Interviewer: The target is the bacterial crossover junction endodeoxyribonuclease RusA: MRIVGGRPIFYDPTPLKKAKVLLTAHLGKYRPTAPLDGALELRTTWLFPVGKFHKSGEWRTTRPDTDNLQKMLKDCMTRCGYWKDDAQVVREIVEKQWAAEPGIHIEIKQLGIQRTSNRNGEGYSDPTARDALRHCK

The starting minibinder is: EYIEFLKKKGFIFVLESEAEIDENGILKIKLTLKLYRFDANGEEIFDEEEYKEGYEQLAKAWEQMLAQ

Predicted starting complex, target first:
């Protein structure tokens, strides 16, 4: 099942100084019905607009720093209610790229109990996060 | 500075967003920034070189806000 995004909202460039406000407004639309529990993996791809000197898909090797980007993003997501505490993010992958379609791509995965990585018998898996996300409007 | 450049050129930016939960239960969110420009009559002006310049200025404005 797919959650369809909101409609375009036209802004003049002034709101760029308030990146947190814009991010929070859009992220709030997709917050889970209940904050996600347990250990989380957060994968983020920051996509910066190409110009004359870069091609789509090329790594961005200049500022801004990934730690600054992720701090802002996680603060916004915590405020929106994606989780109770961003300390729950135990695995984080962040990429910076130049792109023809600039923006941010975010993936949140609930990590199960470490038993699956250690390959034991038919251990239990917890479908709770998957169920909660399916009912998220 | 960079924001004033975009406004002076008549650019309007749009943040679009969508989300899905895939078959593995992973919540995926995509946010996309787009620039638009309209003339005084409300008709869209599209010039590939000016849009590329506008996106470069947008990138610089983003960098400035995120660096601090």

Designer: All structures and outcomes discussed here are computational predictions rather than measurements.

Interviewer: The first trial makes the binder substitutions K7R and A67S. What happens?

Designer: The pair is predicted to be very helpful and becomes the baseline. In the first helix, K7 rests against target P13, whereas R7 only grazes T14 and P15. Position 67 has no lasting contact either way. Elsewhere, binder E18 gains a backbone hydrogen bond to target Y30, and binder W62 and M65 reach target A19. The substituted side chains themselves explain little of the gain.

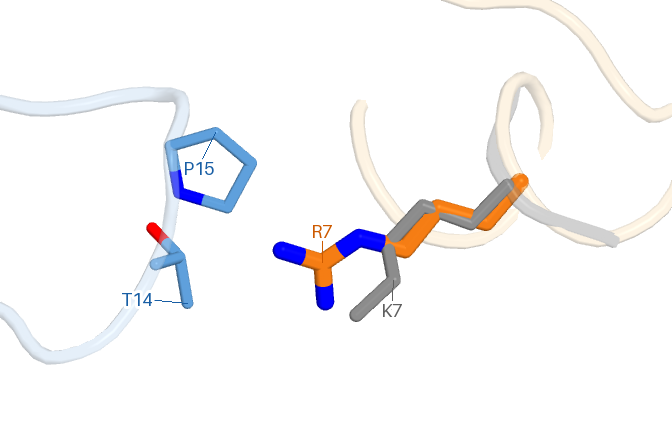
K7R near target T14 and P15, with the old binder overlaid on the new pose, the old side chain gray, the new one orange and target residues blue. In every panel, a dashed line is a polar contact in that particular model; the description keeps to bonds found in a majority of the models.

Interviewer: What about L33F with E63D?

Designer: That scores far below the baseline. On the second strand, F33 keeps leucine's backbone hydrogen bond to target P102 and extends to G103 and I104. In the second helix, D63 keeps the salt bridge to target R60 but no longer lies against it. The binder moves, and its W62 leaves target A19. Either the bulkier ring or the shorter acid could be responsible.

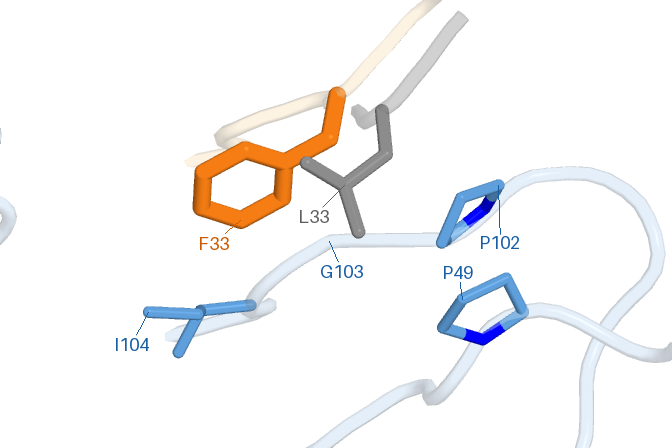
L33F beside target P49, P102, G103 and I104.

Interviewer: How do I3L, L33P and A59K fare together?

Designer: They are expected to hurt. Binder position 3 loses target L16. P33 still touches target P102, but proline has no amide hydrogen to donate, and the backbone bond disappears, plausibly weakening the pairing between binder and target strands. Binder K59 adds a hydrogen bond to the backbone of target V50, apparently without compensating.

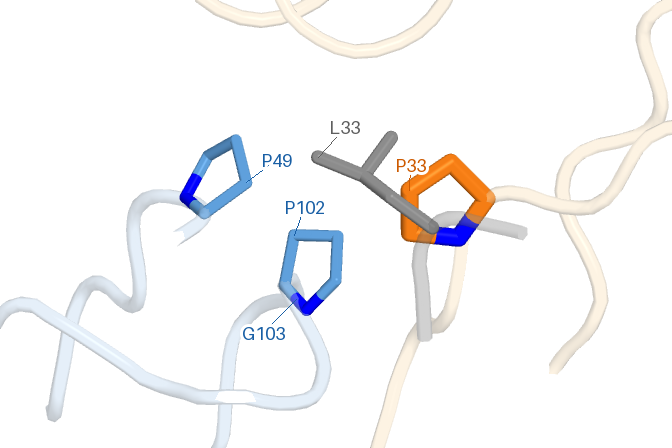
L33P with target P49, P102 and G103.

Interviewer: And N24D with L27W?

Designer: This trial is predicted to be harmful. Binder loop position 24 stays clear of the target. On the second strand, W27 retains the backbone bond to target I108, but trades leucine's contact with target Y82 for P32 and L36. Binder I26 also loses target E107, so the large ring may fit this end of the strand less well.

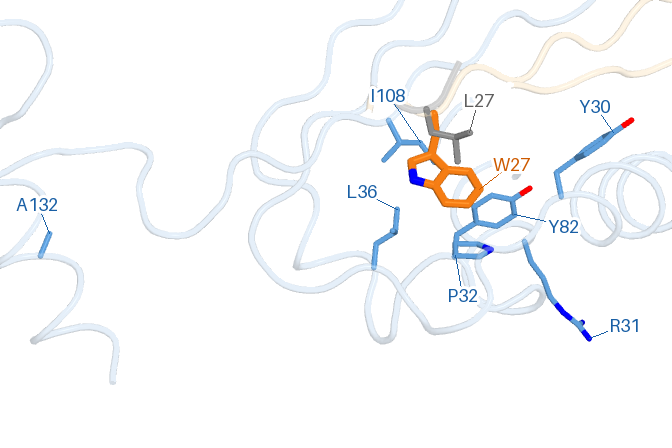
L27W among target Y30, P32, L36, Y82 and I108.

Interviewer: What comes of F13Y, I21R and L31K?

Designer: They score far below the baseline, and the complex cannot be placed reliably. In the baseline, binder F13 meets target L16, binder I21 meets target A129, R130 and L133, and binder L31 meets target H26 and I104. All become more polar. Burying a lysine at 31 could be costly, but there are no dependable new contacts to test that against.

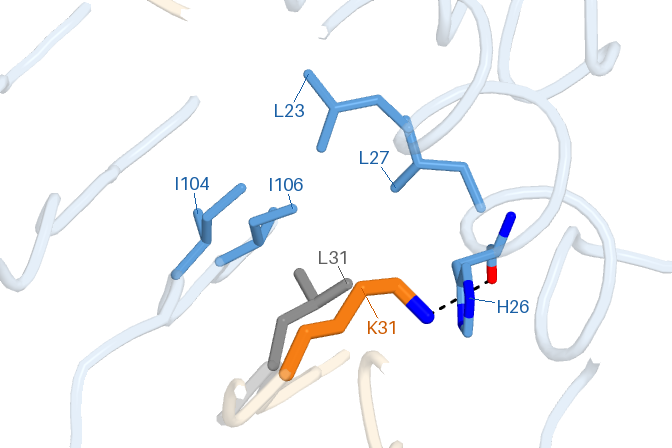
L31K with target L23, H26, L27, I104 and I106.

Interviewer: Next come Y2N, E18S and E63I.

Designer: These are expected to help, and they join K7R and A67S in a new baseline. Binder position 2 remains away from the target, and S18 preserves the backbone bond to target Y30. At 63, a salt bridge to target R60 gives way to isoleucine nestling against target W46, F48, P64 and L69. Covering that hydrophobic patch is the likeliest benefit, though the substitutions arrive together and the binder also repositions, bringing its L31 to target L23 and its L58 to target L16.

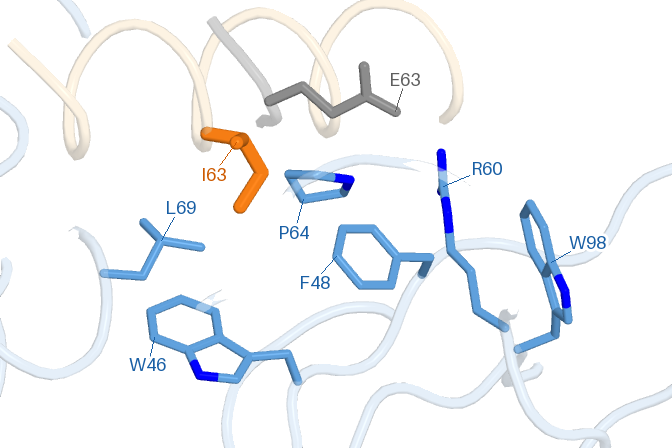
E63I amid target W46, F48, R60, P64, L69 and W98.

Interviewer: What do E1N, L15M and A59K do?

Designer: The combination scores below the new baseline. Binder position 1 makes no contact, and M15, on the first strand, keeps leucine's contacts with target L22 and H26. K59 reaches past target P49 to W98. As the binder resettles, its F13 loses target L16 and its L31 loses target L23, which may matter more than lysine's extra reach.

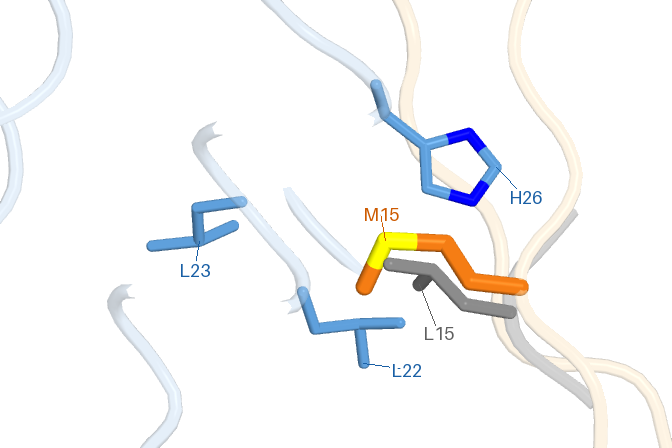
L15M next to target L22, L23 and H26.

Interviewer: Suppose E1N and L15M come with F13V instead.

Designer: That is also predicted to be harmful. N1 remains out of contact. Binder F13 spans target L16 and L22, while the smaller valine only brushes L16. M15 now reaches target L23, but binder L31 loses it. Valine probably leaves too much of the hydrophobic surface uncovered.

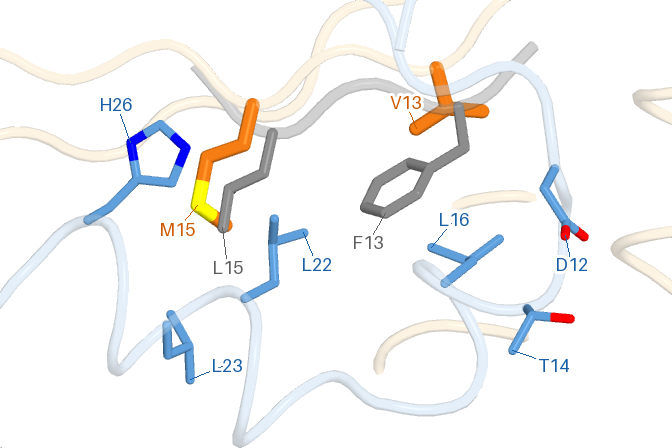
L15M and F13V near target D12, T14, L16, L22, L23 and H26.

Interviewer: How about L15M with L58F?

Designer: It is expected to hurt a great deal. M15 keeps the same partners as leucine. In the second helix, L58 sits against target L16, whereas F58 leaves it and only skims target P102. Binder I63 also loses target W46. The ring may be unable to occupy leucine's space without disturbing the helix.

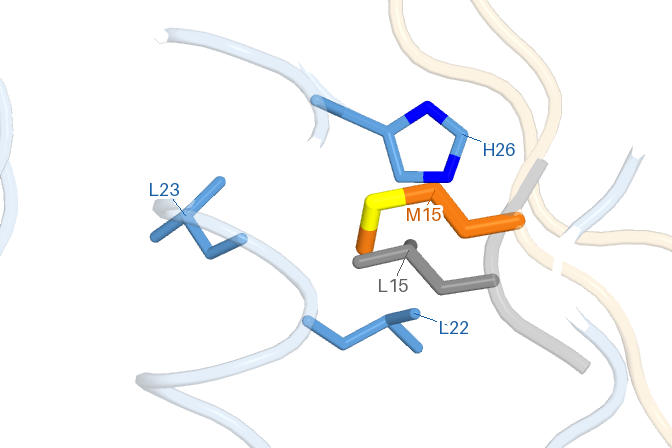
L15M alongside target L22, L23 and H26.

Interviewer: What is the outcome for A19W, I29V and L33K?

Designer: The set scores far below the baseline. Binder W19 touches target Y30, as alanine already does. V29 keeps its backbone bond to target I106 but falls short of Y82. K33 keeps its bond to target P102 but loses leucine's snug contact there. Since the strand pairing survives, good side-chain fit seems to be needed as well.

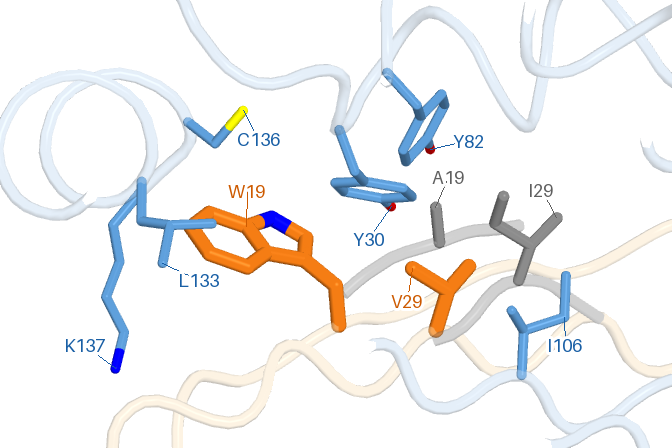
I29V and A19W with target Y30, Y82, I106, L133, C136 and K137.

Interviewer: And F13L, A19S and F38R?

Designer: They are predicted to be very harmful. Binder L13 holds neither target L16 nor L22, and R38 gives up the aromatic contact between the binder's loop and target F10. Binder S19 still meets target Y30. With binder I3 and L58 also leaving target L16, lost hydrophobic cover is a reasonable explanation.

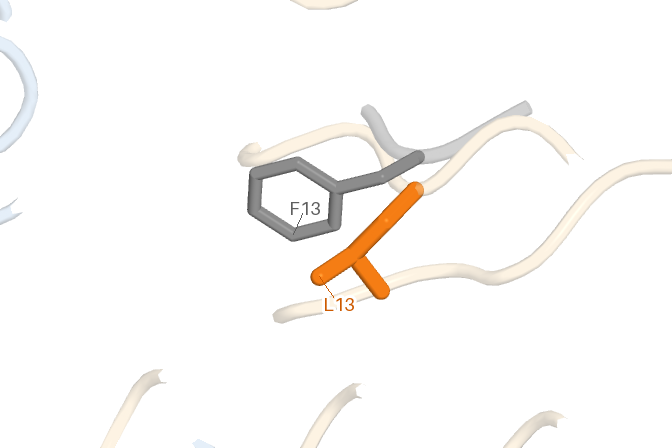
F13L, with the old binder overlaid on the new pose and no target residue near enough to draw.

Interviewer: What happens when K8S accompanies L15M?

Designer: The result scores below the baseline. Neither lysine nor serine at binder position 8 engages the target. M15 adds target L23, while binder L31 loses both target L23 and H26. Methionine may be crowding a neighbor on the other strand, although an indirect effect of K8S remains possible.

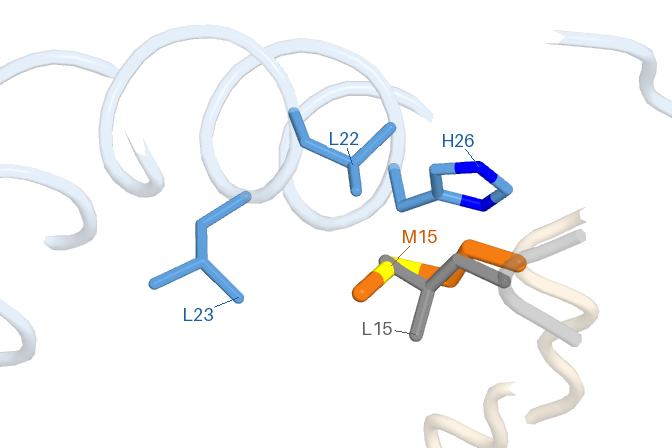
L15M against target L22, L23 and H26.

Interviewer: How does I12D with F13V turn out?

Designer: This pair is expected to hurt badly. Binder I12 only grazes target F10 and D12, and the aspartate meets target R2 instead. V13 touches target L16 but misses L22, and binder I63 loses target W46. Valine again looks too short, and aspartate is generally poor at supporting a strand.

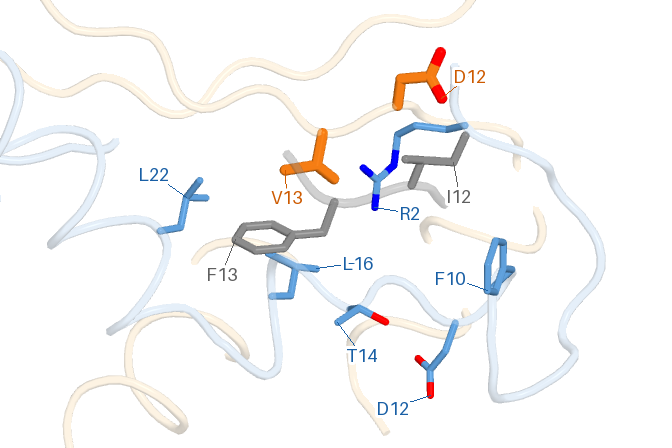
F13V and I12D near target R2, F10, D12, T14, L16 and L22.

Interviewer: What about F13L, S18G and L31M?

Designer: They score far below the baseline. Binder L13 loses target L22 and hardly reaches L16. G18 retains the backbone bond to target Y30, though glycine may loosen the strand. M31 keeps leucine's partners and adds target L27. The binder shifts, and the thinner cover at 13 echoes the other smaller replacements there.

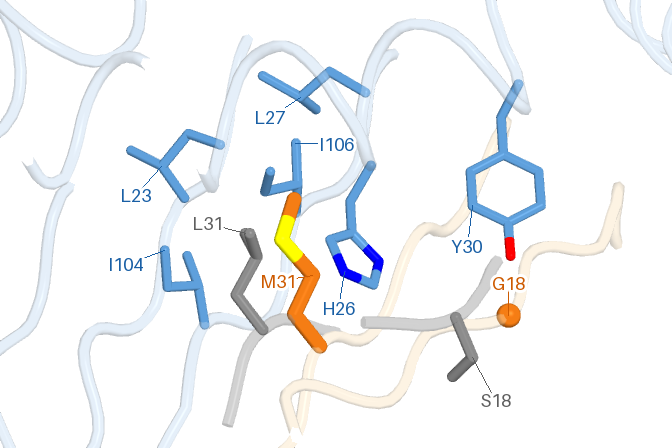
L31M and S18G with target L23, H26, L27, Y30, I104 and I106.

Interviewer: Now take L6G, S18G and L58I.

Designer: These are predicted to be strongly harmful. Binder G6 loses leucine's faint touch on target L16, and I58 loses that residue too, as do binder I3 and F13. G18 still bonds to target Y30. Glycine and isoleucine both favor helices less than leucine does, so the helices around target L16 may be less well supported.

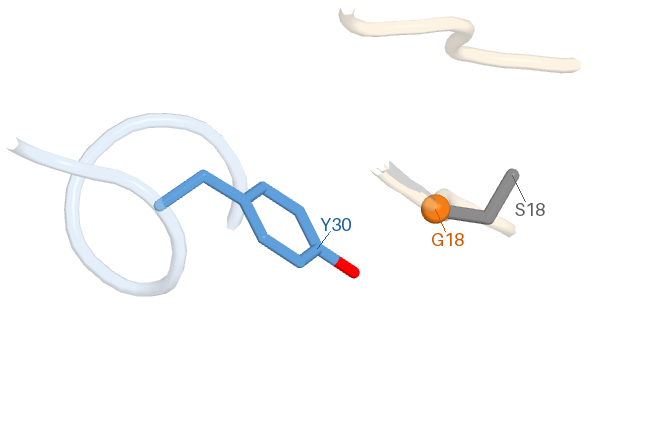
S18G beside target Y30.

Interviewer: What do I3L and L15M give?

Designer: They are expected to hurt considerably. Binder L3 keeps target L16 but exchanges K17 for P13 and T14. M15 again reaches target L23 as binder L31 loses it. Binder L58 leaves target L16, and binder I63 leaves target W46. Even these conservative substitutions seem to disturb packing well beyond their own positions.

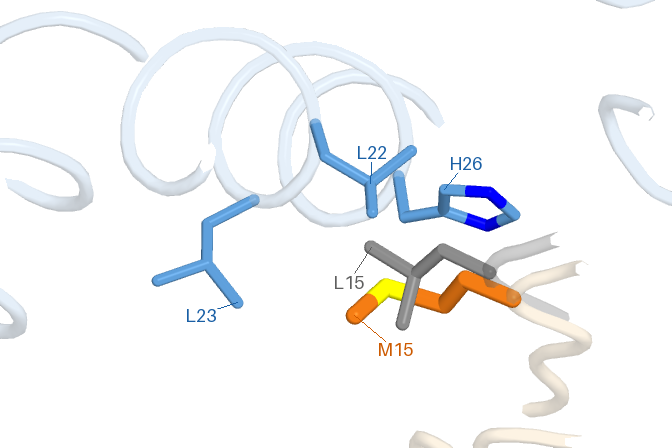
L15M facing target L22, L23 and H26.

Interviewer: And S17T, S18A and L58I?

Designer: That trial scores far below the baseline. Binder S17 hydrogen-bonds to target H26, K29 and Y30; threonine loses the bond to H26. A18 loses the backbone bond to target Y30. Binder I58 keeps target L16 here, so the weakened polar network is a plausible cause, alongside binder L31 losing target L23 and H26.

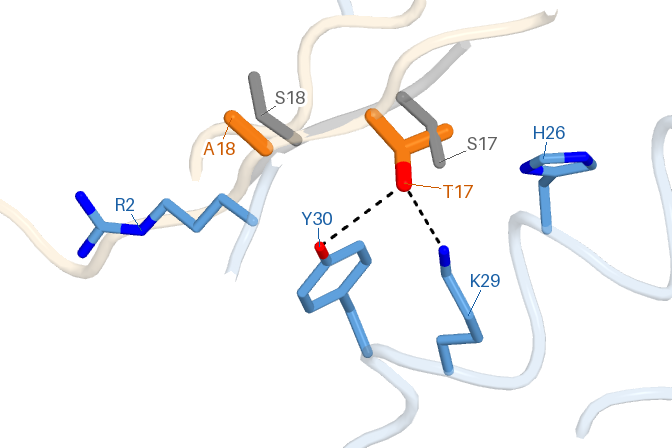
S17T and S18A near target R2, H26, K29 and Y30.

Interviewer: How do I3Y, L31Y and E56W compare?

Designer: They are predicted to be very harmful. Binder Y3 only brushes target P13 and L16, giving up isoleucine's firmer seat. Y31 adds contacts with target L27 and I106 and a hydrogen bond to that L27's backbone. W56 meets target W98, where glutamate only grazes P49. Binder F13 loses target L16, so the rings may gain contacts at the expense of the overall fit.

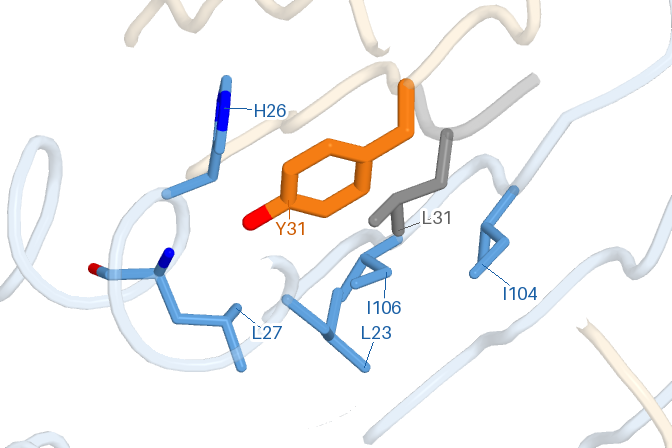
L31Y among target L23, H26, L27, I104 and I106.

Interviewer: What about L15M with A59K?

Designer: The pair is expected to hurt substantially. M15 adds target L23, and K59 touches only target P49, as alanine does. The binder moves, its I3 losing target L16, its F13 target L22 and its L31 target L23. The earlier version that includes E1N scores less poorly, a difference that position 1's lack of contacts leaves unexplained.

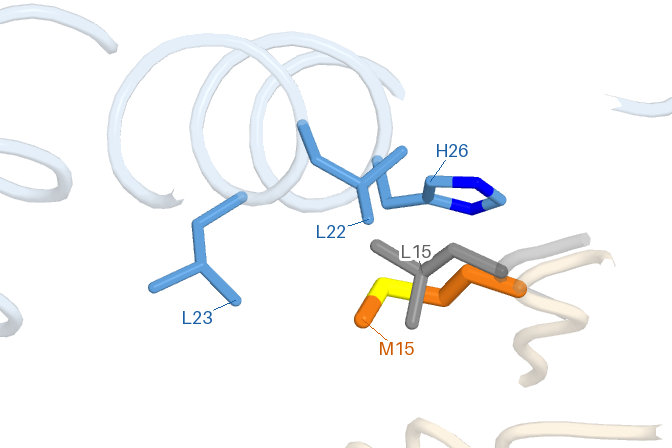
L15M close to target L22, L23 and H26.

Interviewer: Which design is best overall?

Designer: The baseline from the sixth trial, carrying Y2N, K7R, E18S, E63I and A67S, scores far above the start and has a confidently predicted interface. Its sequence is: ENIEFLRKKGFIFVLESSAEIDENGILKIKLTLKLYRFDANGEEIFDEEEYKEGYEQLAKAWIQMLSQ

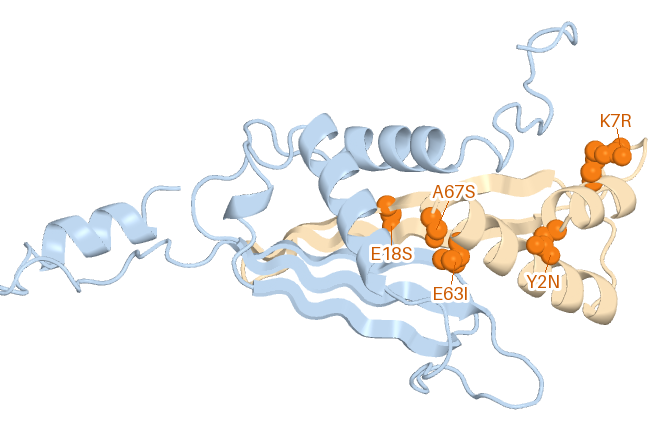
The final complex, with the target pale blue, the binder pale orange and side chains that differ from the start as orange spheres.

Interviewer: So what does this target want from a binder?

Designer: The predictions favor a strand whose backbone pairs with target I108, I106, I104 and P102 through binder L27, I29, L31 and L33, with aliphatic side chains of about those sizes. On the other strand, they favor binder F13 across target L16 and L22, leucine at 15, and a small hydroxyl at 17 for target H26, K29 and Y30, with the backbone bond from 18 intact.

In the helices, binder I3 and L58 cover target L16, a small A59 sits by target P49, and a hydrophobic residue at 63 appears to suit the patch around target W46 and F48 better than an acid does.

Because the substitutions come in groups, individual preferences remain inferences. Still, the predictions argue against smaller side chains at 13, methionine at 15, glycine at 6 or 18, proline in the pairing strand, and lysines or large rings in place of well-fitted aliphatic residues. They favor keeping the hydrophobic cover on target L16, L23 and W46 over reaching for extra contacts.